# Tuning a minibinder against a Sphingopyxis response regulator domain

The starting design was a 94-residue minibinder that laid its β-sheet against a response regulatory domain-containing protein from an unclassified Sphingopyxis. All structures and outcomes here were computed, and none was measured in an experiment.

Target: MPSKLVGVVDDDEDVRTSIESLLRSAGYRPFCFRSAESFLASSHRDIIDCLLTDFNMPGLNGLELHRKIARDRPSLPVILMTAFPTDVVRRDAKEQGLAGFFVKPIDGDLLIDKLEDVLC

Starting binder: GFDSIESGTQLVISEEGDEKKLRLLIYAFAEKDGKKYGVELKYDLNTKKVLKAEVEAANEKPEENKKERVKIGLEILKEINPEIAEAALKYFEQ

Predicted structure:
Amino acid sequence: MPSKLVGVVDDDEDVRTSIESLLRSAGYRPFCFRSAESFLASSHRDIIDCLLTDFNMPGLNGLELHRKIARDRPSLPVILMTAFPTDVVRRDAKEQGLAGFFVKPIDGDLLIDKLEDVLC
Amino acid sequence: GFDSIESGTQLVISEEGDEKKLRLLIYAFAEKDGKKYGVELKYDLNTKKVLKAEVEAANEKPEENKKERVKIGLEILKEINPEIAEAALKYFEQ
Repeated sequence: MPSKLVGVVDDDEDVRTSIESLLRSAGYRPFCFRSAESFLASSHRDIIDCLLTDFNMPGLNGLELHRKIARDRPSLPVILMTAFPTDVVRRDAKEQGLAGFFVKPIDGDLLIDKLEDVLC
Repeated sequence: GFDSIESGTQLVISEEGDEKKLRLLIYAFAEKDGKKYGVELKYDLNTKKVLKAEVEAANEKPEENKKERVKIGLEILKEINPEIAEAALKYFEQ
């Protein structure tokens, strides 16, 4: 059975490394990107089964990224990660129909549970 | 003081050649006088220097009130870890 493919967008190398290690240990195949723009330019955008994205990034933020990818892939589950969980960001993520919302630092067990839920 | 402070830390270990890079990711979210602030910081445990730090405040653009926002961020960090707050002060003074 092929592993589920998970895109990861975060501008911090250490966060990407940590999430990549977690995903691999749980049997997923991660594809990591340092920006929303680099993800959107990649052919991997067409093959991932789920997208994990940081909210606060230079250039396009995580909610803007969701709006852009949803044009071409409206069924792709997108999970938002943020260090700054304001009521506005929570509301906007819910209204846009994101599959999940996590506050940094990410609880690995909870993230894996969410991925199992959205990818089953 | 603050009405509330929540924080979390994450140790990230990576290898560069034969050396291990030890980074501590620090996240804090605080409320003061009805206004919400966030701190995101990366601390190098080997050199004891801050490698990156950002302070955010609700309803502020990045260029608005930066000096006051950083002052509040340093106060938040001091509540969490005074040694890291001292390193963050040096980071923001550059």

At one end of the site, the binder's Arg23, Lys42 and Lys52 formed salt bridges with an acidic cluster on the target: Asp11, Asp12 and Asp14. In the middle, the binder's Tyr27 lay against target Ala83, Lys104 and Pro105, while its Phe29 covered Phe84 and Pro85 in a target loop. Each mutant was built on, and compared with, the best design so far, called the incumbent.

## K36L

The binder's Lys36, on strand 3, formed a salt bridge with target Asp87. Replacing it with leucine increased predicted affinity, and the mutant became the incumbent. Leu36 packed against target Phe84 and Thr86. Burying nonpolar surface was probably worth more than an ion pair that competed with water.

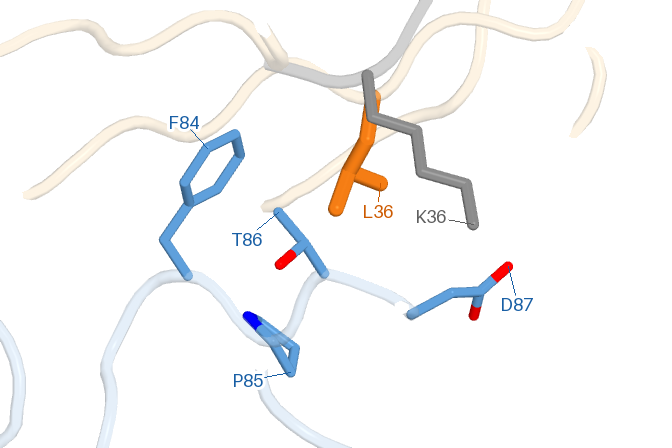
K36L beside target Phe84, Pro85, Thr86 and Asp87, with the old side chain gray, the new one orange and target residues blue. Throughout, dashed lines are the polar contacts of just the one model drawn; the text follows the consensus of the predictions, so the two can differ.

## E56D

On strand 4, the binder's Glu56 hydrogen-bonded to the target's Asn56 and leaned on Phe84. Aspartate was predicted to be tolerated, without displacing the incumbent. The shorter side chain still reached Phe84 but lost the hydrogen bond, which apparently contributed little.

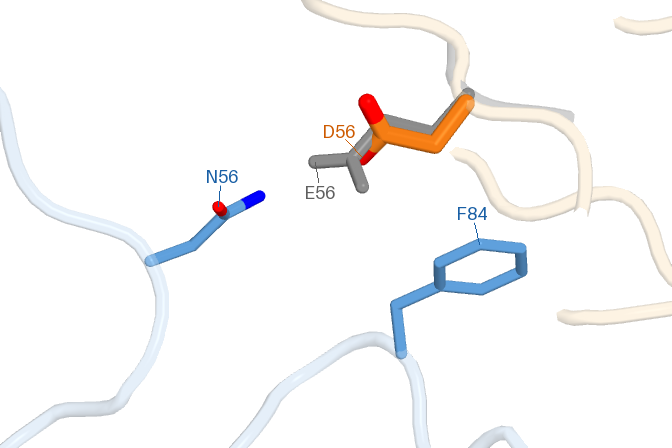
E56D with target Asn56 and Phe84.

## F29L/G38Y

The binder's Phe29 rested on target Pro85, and Gly38 grazed Phe84. This mutant ranked worse. Tyr38 reached target Phe84, Pro85 and Thr86, but Leu29 held no steady contact and Leu36 lost Thr86. The added ring may have crowded its neighbors.

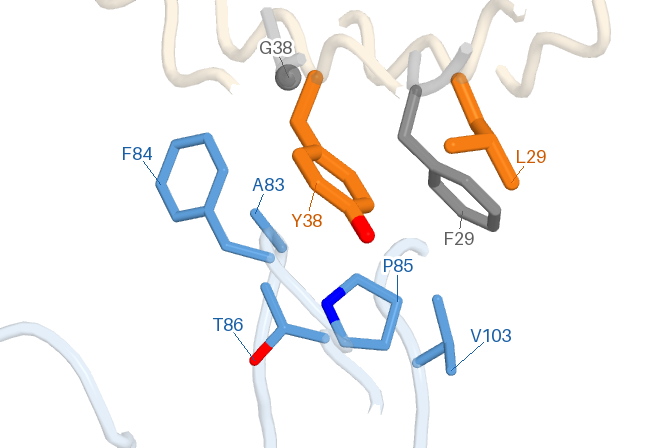
F29L/G38Y near target Phe84, Pro85 and Thr86.

## L36R

Arginine replaced the binder's Leu36, which lay against target Phe84 and Thr86. Predicted affinity decreased. Arg36 only brushed Phe84 and Pro85, reinforcing the idea that this spot suited compact nonpolar packing better than a long, charged side chain.

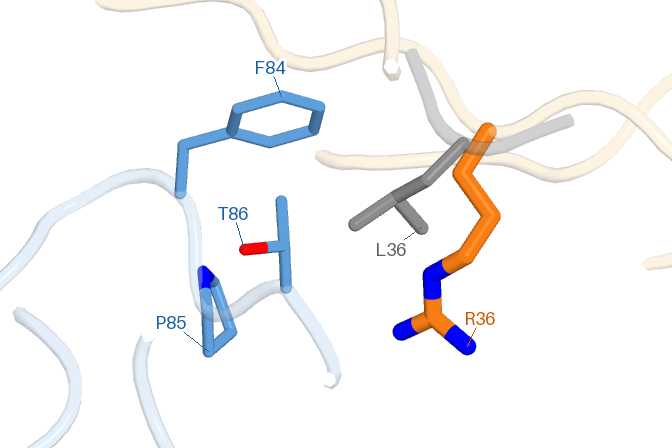
L36R with target Phe84, Pro85 and Thr86.

## R23Q

The binder's Arg23, on strand 2, paired with target Asp14. Glutamine was predicted to destabilize the complex severely. It hardly reached Asp14, and the binder's Lys42 stopped packing there too. A neutral amide seemed a poor substitute for positive charge beside the acidic cluster.

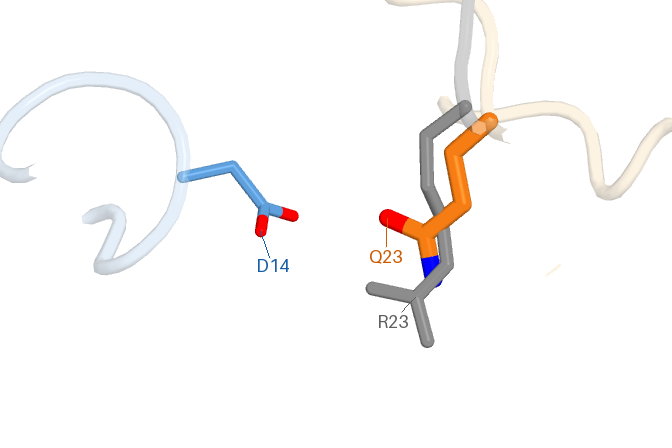
R23Q facing target Asp14.

## V12I/K42A

The binder's Val12 touched target Asp14, while Lys42 bridged to both Asp12 and Asp14. The pair came out behind in the prediction. Ile12 preserved its contact, whereas Ala42 had no lasting one, making the lost salt bridges the likelier cause.

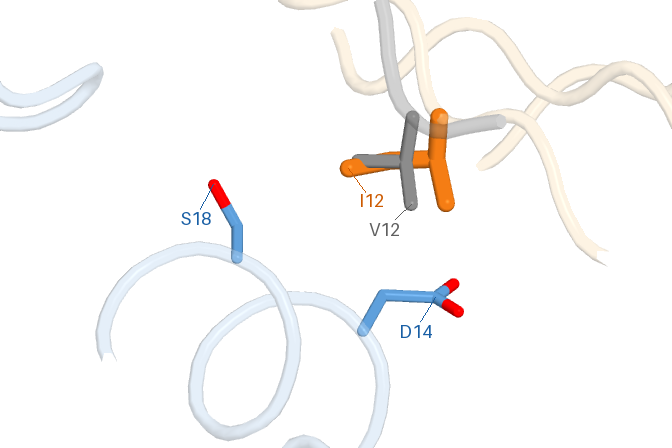
V12I near target Asp14 and Ser18.

## Y27G

This change removed the binder's Tyr27 side chain from target Ala83, Lys104 and Pro105. Predicted affinity fell steeply. Glycine scarcely met the target, and new contacts from binder Gln10 to Pro105 and Glu40 to Lys104 did not compensate. The ring had probably filled the center of the interface.

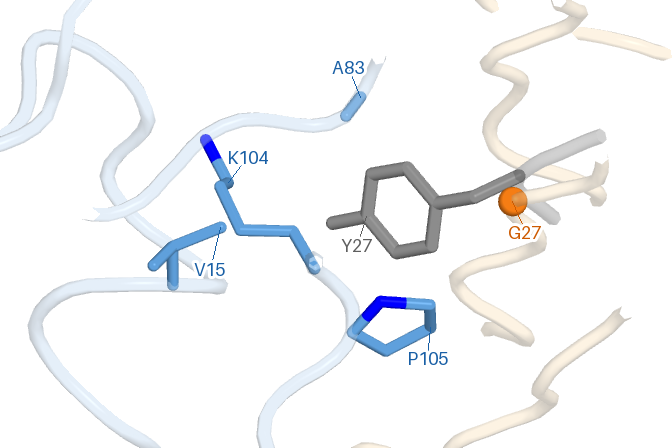
Y27G among target Val15, Ala83, Lys104 and Pro105.

## F29S/Y37A

The binder's Phe29 sat on target Pro85, and Tyr37 only skimmed Phe84. Together the changes were predicted to be damaging. Ala37 remained marginal, while small, polar Ser29 lost hold of the target, suggesting that Pro85 needed nonpolar cover.

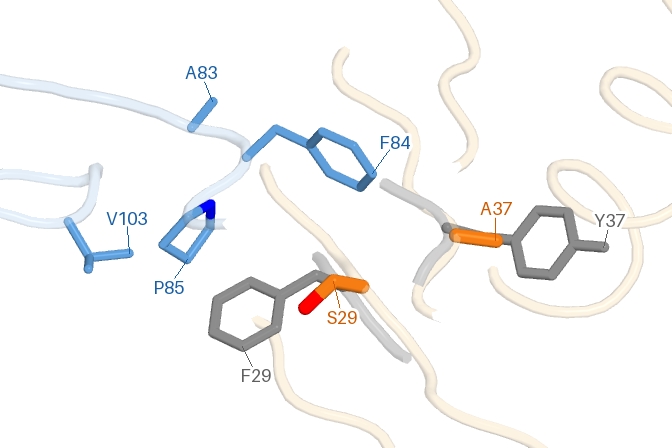
F29S/Y37A with target Ala83, Phe84, Pro85 and Val103.

## Y37K/A58F

The binder's Tyr37 and its loop residue Ala58 both lay at the fringe of target Phe84. The mutant ranked far worse. Phe58 packed on target Phe84 and Thr86, Lys37 made no steady contact, and binder Glu56 lost its hydrogen bond. These contacts did not explain so large a drop.

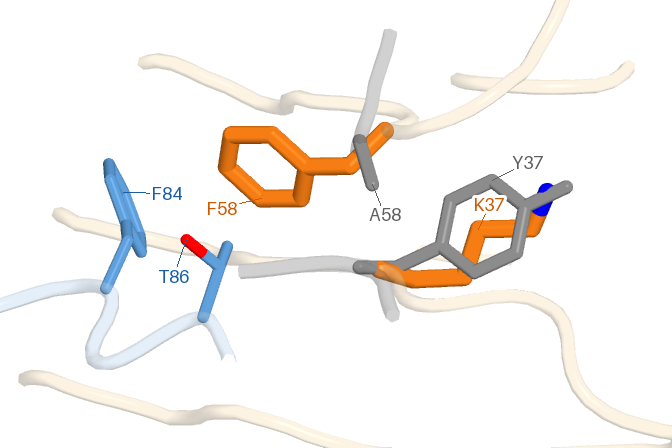
Y37K/A58F near target Phe84 and Thr86.

## E56M/A58E

The binder's Glu56 contacted target Asn56 and Phe84, with Ala58 barely reaching the latter. This pair was predicted to stabilize the complex and was carried forward. Met56 packed on Phe84, while Glu58 only grazed Phe84 and Thr86. A flexible nonpolar side chain plausibly suited the aromatic ring, though neither change was tested alone.

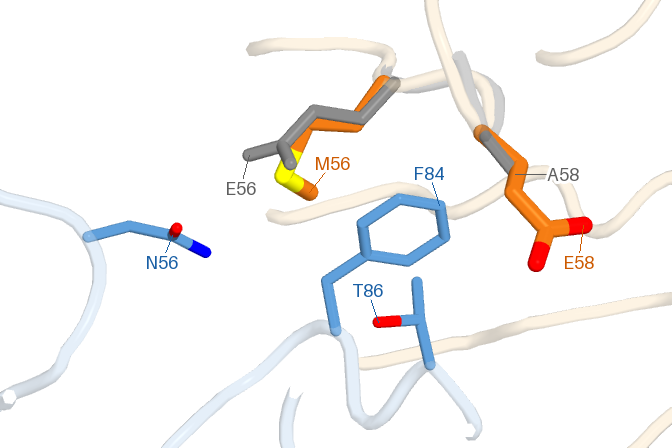
E56M/A58E with target Asn56, Phe84 and Thr86.

## G8A

On strand 1, the binder's Gly8 lay just within reach of target Pro105. Alanine decreased predicted affinity. Its methyl group packed on Pro105, but binder Phe29 lost target Val103 and Leu36 lost Thr86. Even this small addition may have nudged the sheet out of place.

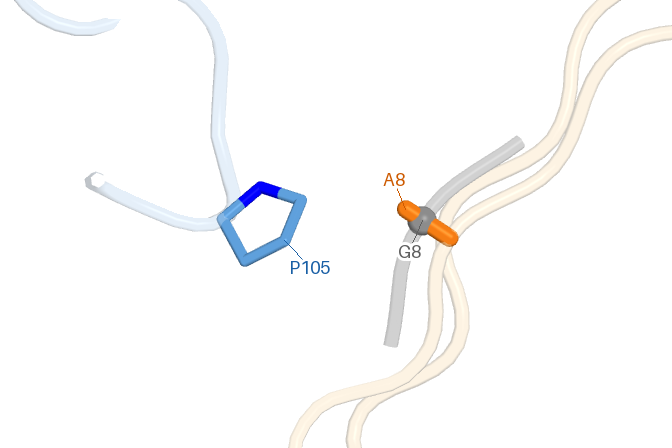
G8A beside target Pro105.

## T9I/E40Q

The binder's Thr9 brushed target Pro105, and Glu40 packed on Ala83. The mutant ranked about level with the incumbent and was not kept. Both replacements made the same contacts as before, so negative charge at position 40 appeared dispensable.

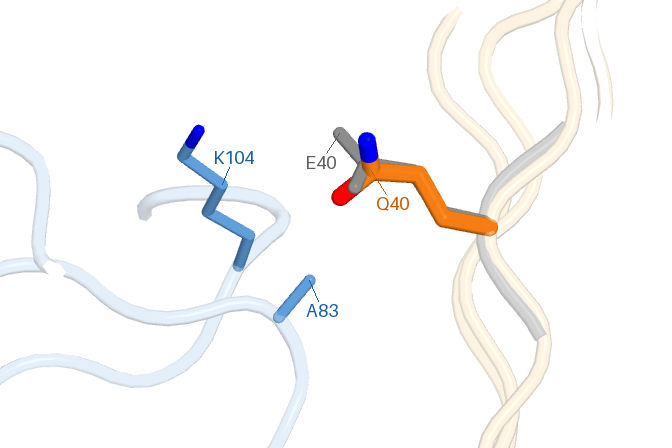
E40Q near target Ala83 and Lys104.

## Y27L

Leucine took the place of the binder's Tyr27, which spanned target Ala83, Lys104 and Pro105. The change was predicted to be highly damaging, and no reliable binding arrangement emerged. Taken with the glycine mutant, this suggested that the site needed tyrosine's broad ring or its hydroxyl, beyond simple hydrophobicity.

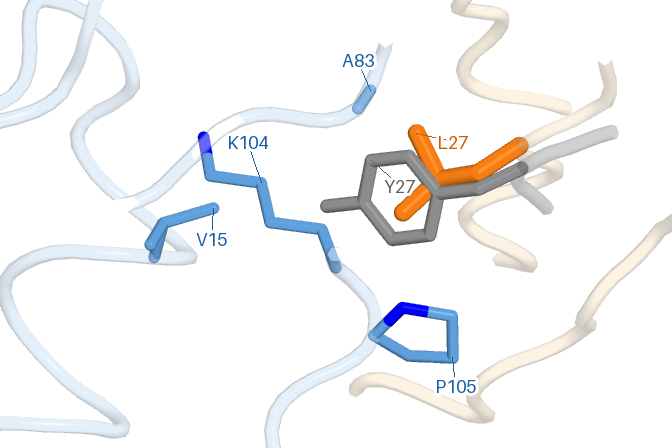
Y27L with target Val15, Ala83, Lys104 and Pro105.

## L36Y/E58H

The binder's Leu36 packed on target Phe84 and Thr86, which Glu58 touched only lightly. The mutant came out behind in the prediction. His58 found target Val88, but Tyr36 merely skimmed the loop. Losing leucine's close fit was a plausible cause, although histidine may have contributed.

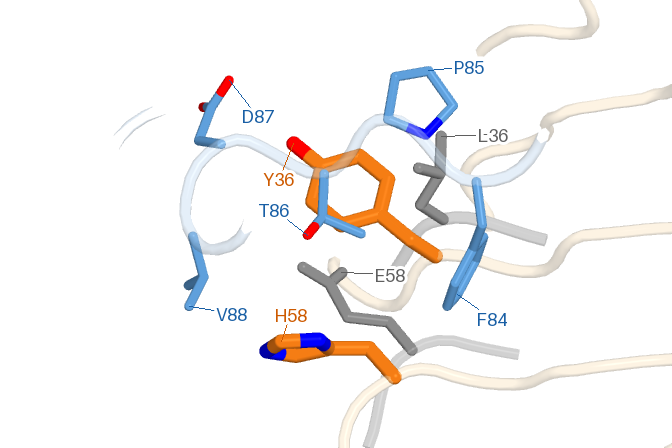
L36Y/E58H along target Phe84 through Val88.

## T9A/Y37A

The binder's Thr9 and Tyr37 had only glancing contacts, with target Pro105 and Phe84 respectively. Predicted affinity was essentially unchanged, and the incumbent stayed. Both alanines remained peripheral. This tolerance pointed to Ser29 as the likelier liability in F29S/Y37A.

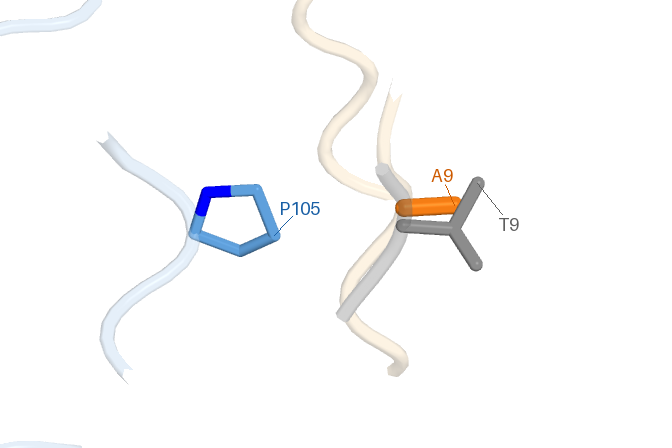
T9A near target Pro105.

## K42N/E58Y

The binder's Lys42 paired with target Asp12 and Asp14, while Glu58 sat at the edge of Phe84 and Thr86. The mutant ranked much worse. Asn42 hydrogen-bonded to both aspartates, and Tyr58 packed on target Phe55, Phe84, Val88 and Val89 and hydrogen-bonded to Asp92. The lost charge may have outweighed these additions, or the bulky tyrosine may have disturbed the fit.

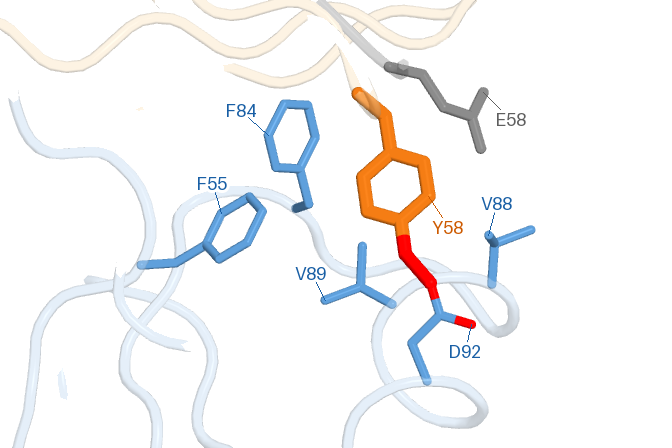
E58Y with target Phe55, Phe84, Val88, Val89 and Asp92, the old binder laid onto the new pose.

## L36K/K42M

These changes replaced the binder's Leu36, against target Phe84 and Thr86, and Lys42, against Asp12 and Asp14. Predicted affinity decreased sharply. Lys36 regained target Asp87, but Met42 found no stable partner and the binder shifted, breaking its Arg23 salt bridge and Gln10 hydrogen bond. Weakening both ends of the interface probably let it slide.

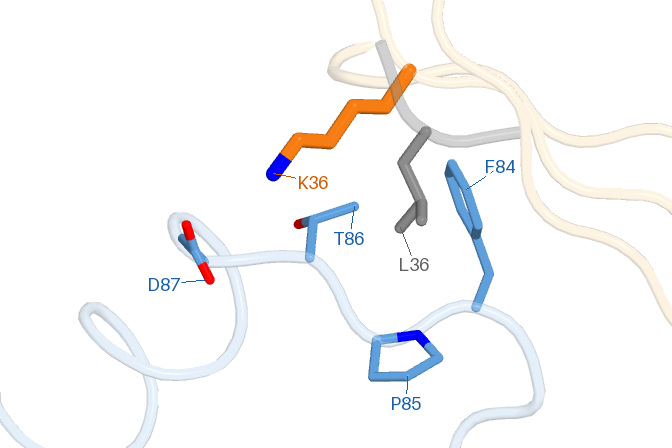
L36K with target Phe84, Pro85, Thr86 and Asp87.

## F29L/E40K

The binder's Phe29 now lay on target Pro85 and Val103, and Glu40 on Ala83. The combination was predicted to be advantageous and became the incumbent. Leu29 packed on Phe84 and Pro85, as it had not done alongside Tyr38. Lys40 hardly touched Ala83, but its charge may have complemented the acidic surface nearby. The separate contributions remained unresolved.

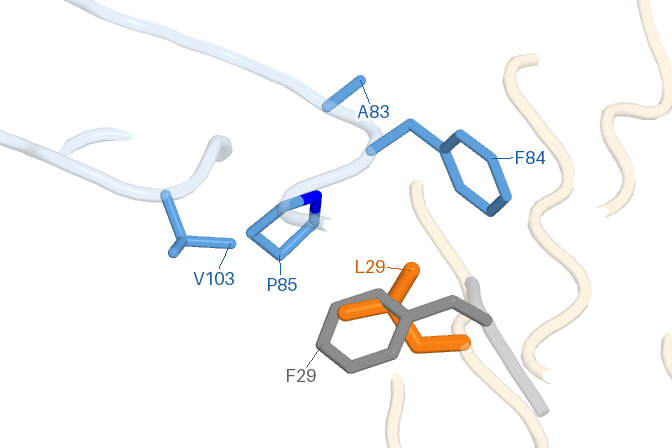
F29L with target Ala83, Phe84, Pro85 and Val103.

## K42E/E58G

The binder's Lys42 bridged target Asp12 and Asp14, while Glu58 sat near the like-charged Asp87. This mutant ranked far worse and yielded no dependable pose. Glutamate facing the aspartates was probably repulsive, overwhelming any relief from removing Glu58.

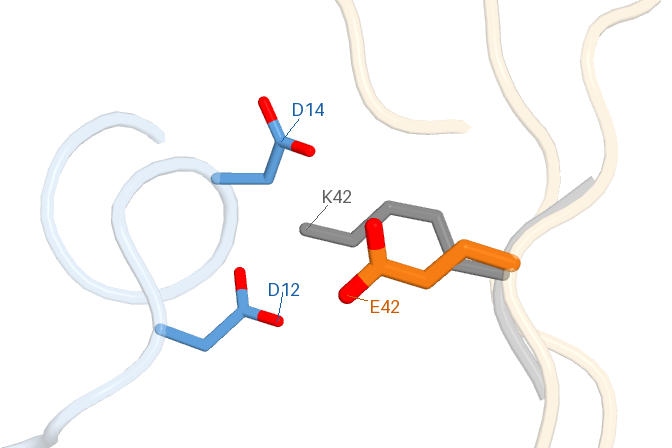
K42E with target Asp12 and Asp14, the mutant laid onto the earlier design's pose.

## The resulting design

The best design carried F29L/K36L/E40K/E56M/A58E. It ranked far better than the start, with a confidently predicted interface.

Final binder: GFDSIESGTQLVISEEGDEKKLRLLIYALAEKDGKLYGVKLKYDLNTKKVLKAEVMAENEKPEENKKERVKIGLEILKEINPEIAEAALKYFEQ

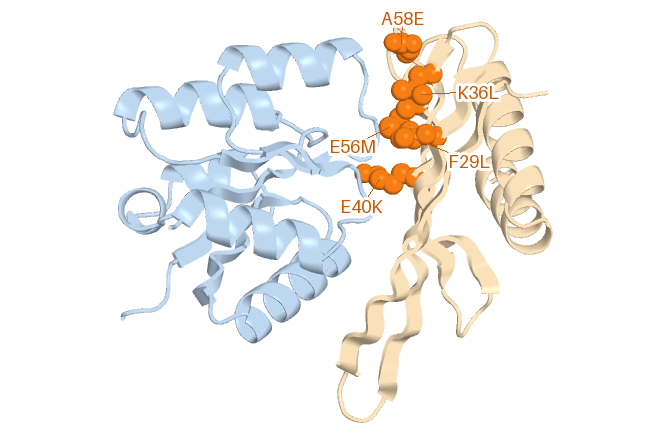
The final complex, with the target pale blue, the binder pale orange and side chains that differ from the start as orange spheres.

## What this target wants from a binder

The predictions favored positive charge facing target Asp12 and Asp14, supplied by binder Arg23 and Lys42. Every mutant lacking either fared worse, although Lys42 was never changed alone. Nearby, binder Val12 packed on Asp14 and Gln10 hydrogen-bonded to Ser18.

At the center, they favored tyrosine at binder position 27, against target Ala83, Lys104 and Pro105, with glycine left at position 8. Around target Phe84, Pro85 and Thr86, the preferred set was medium-sized and nonpolar: binder Leu29, Leu36 and Met56, with the clearest evidence for Leu36.

The predictions argued against neutralizing the basic pair, shrinking Tyr27 or putting a positive charge at position 36. Aromatic rings introduced at 36, 38 or 58 appeared only in mutants that ranked worse, always alongside another change, so extra contacts alone were an unreliable guide.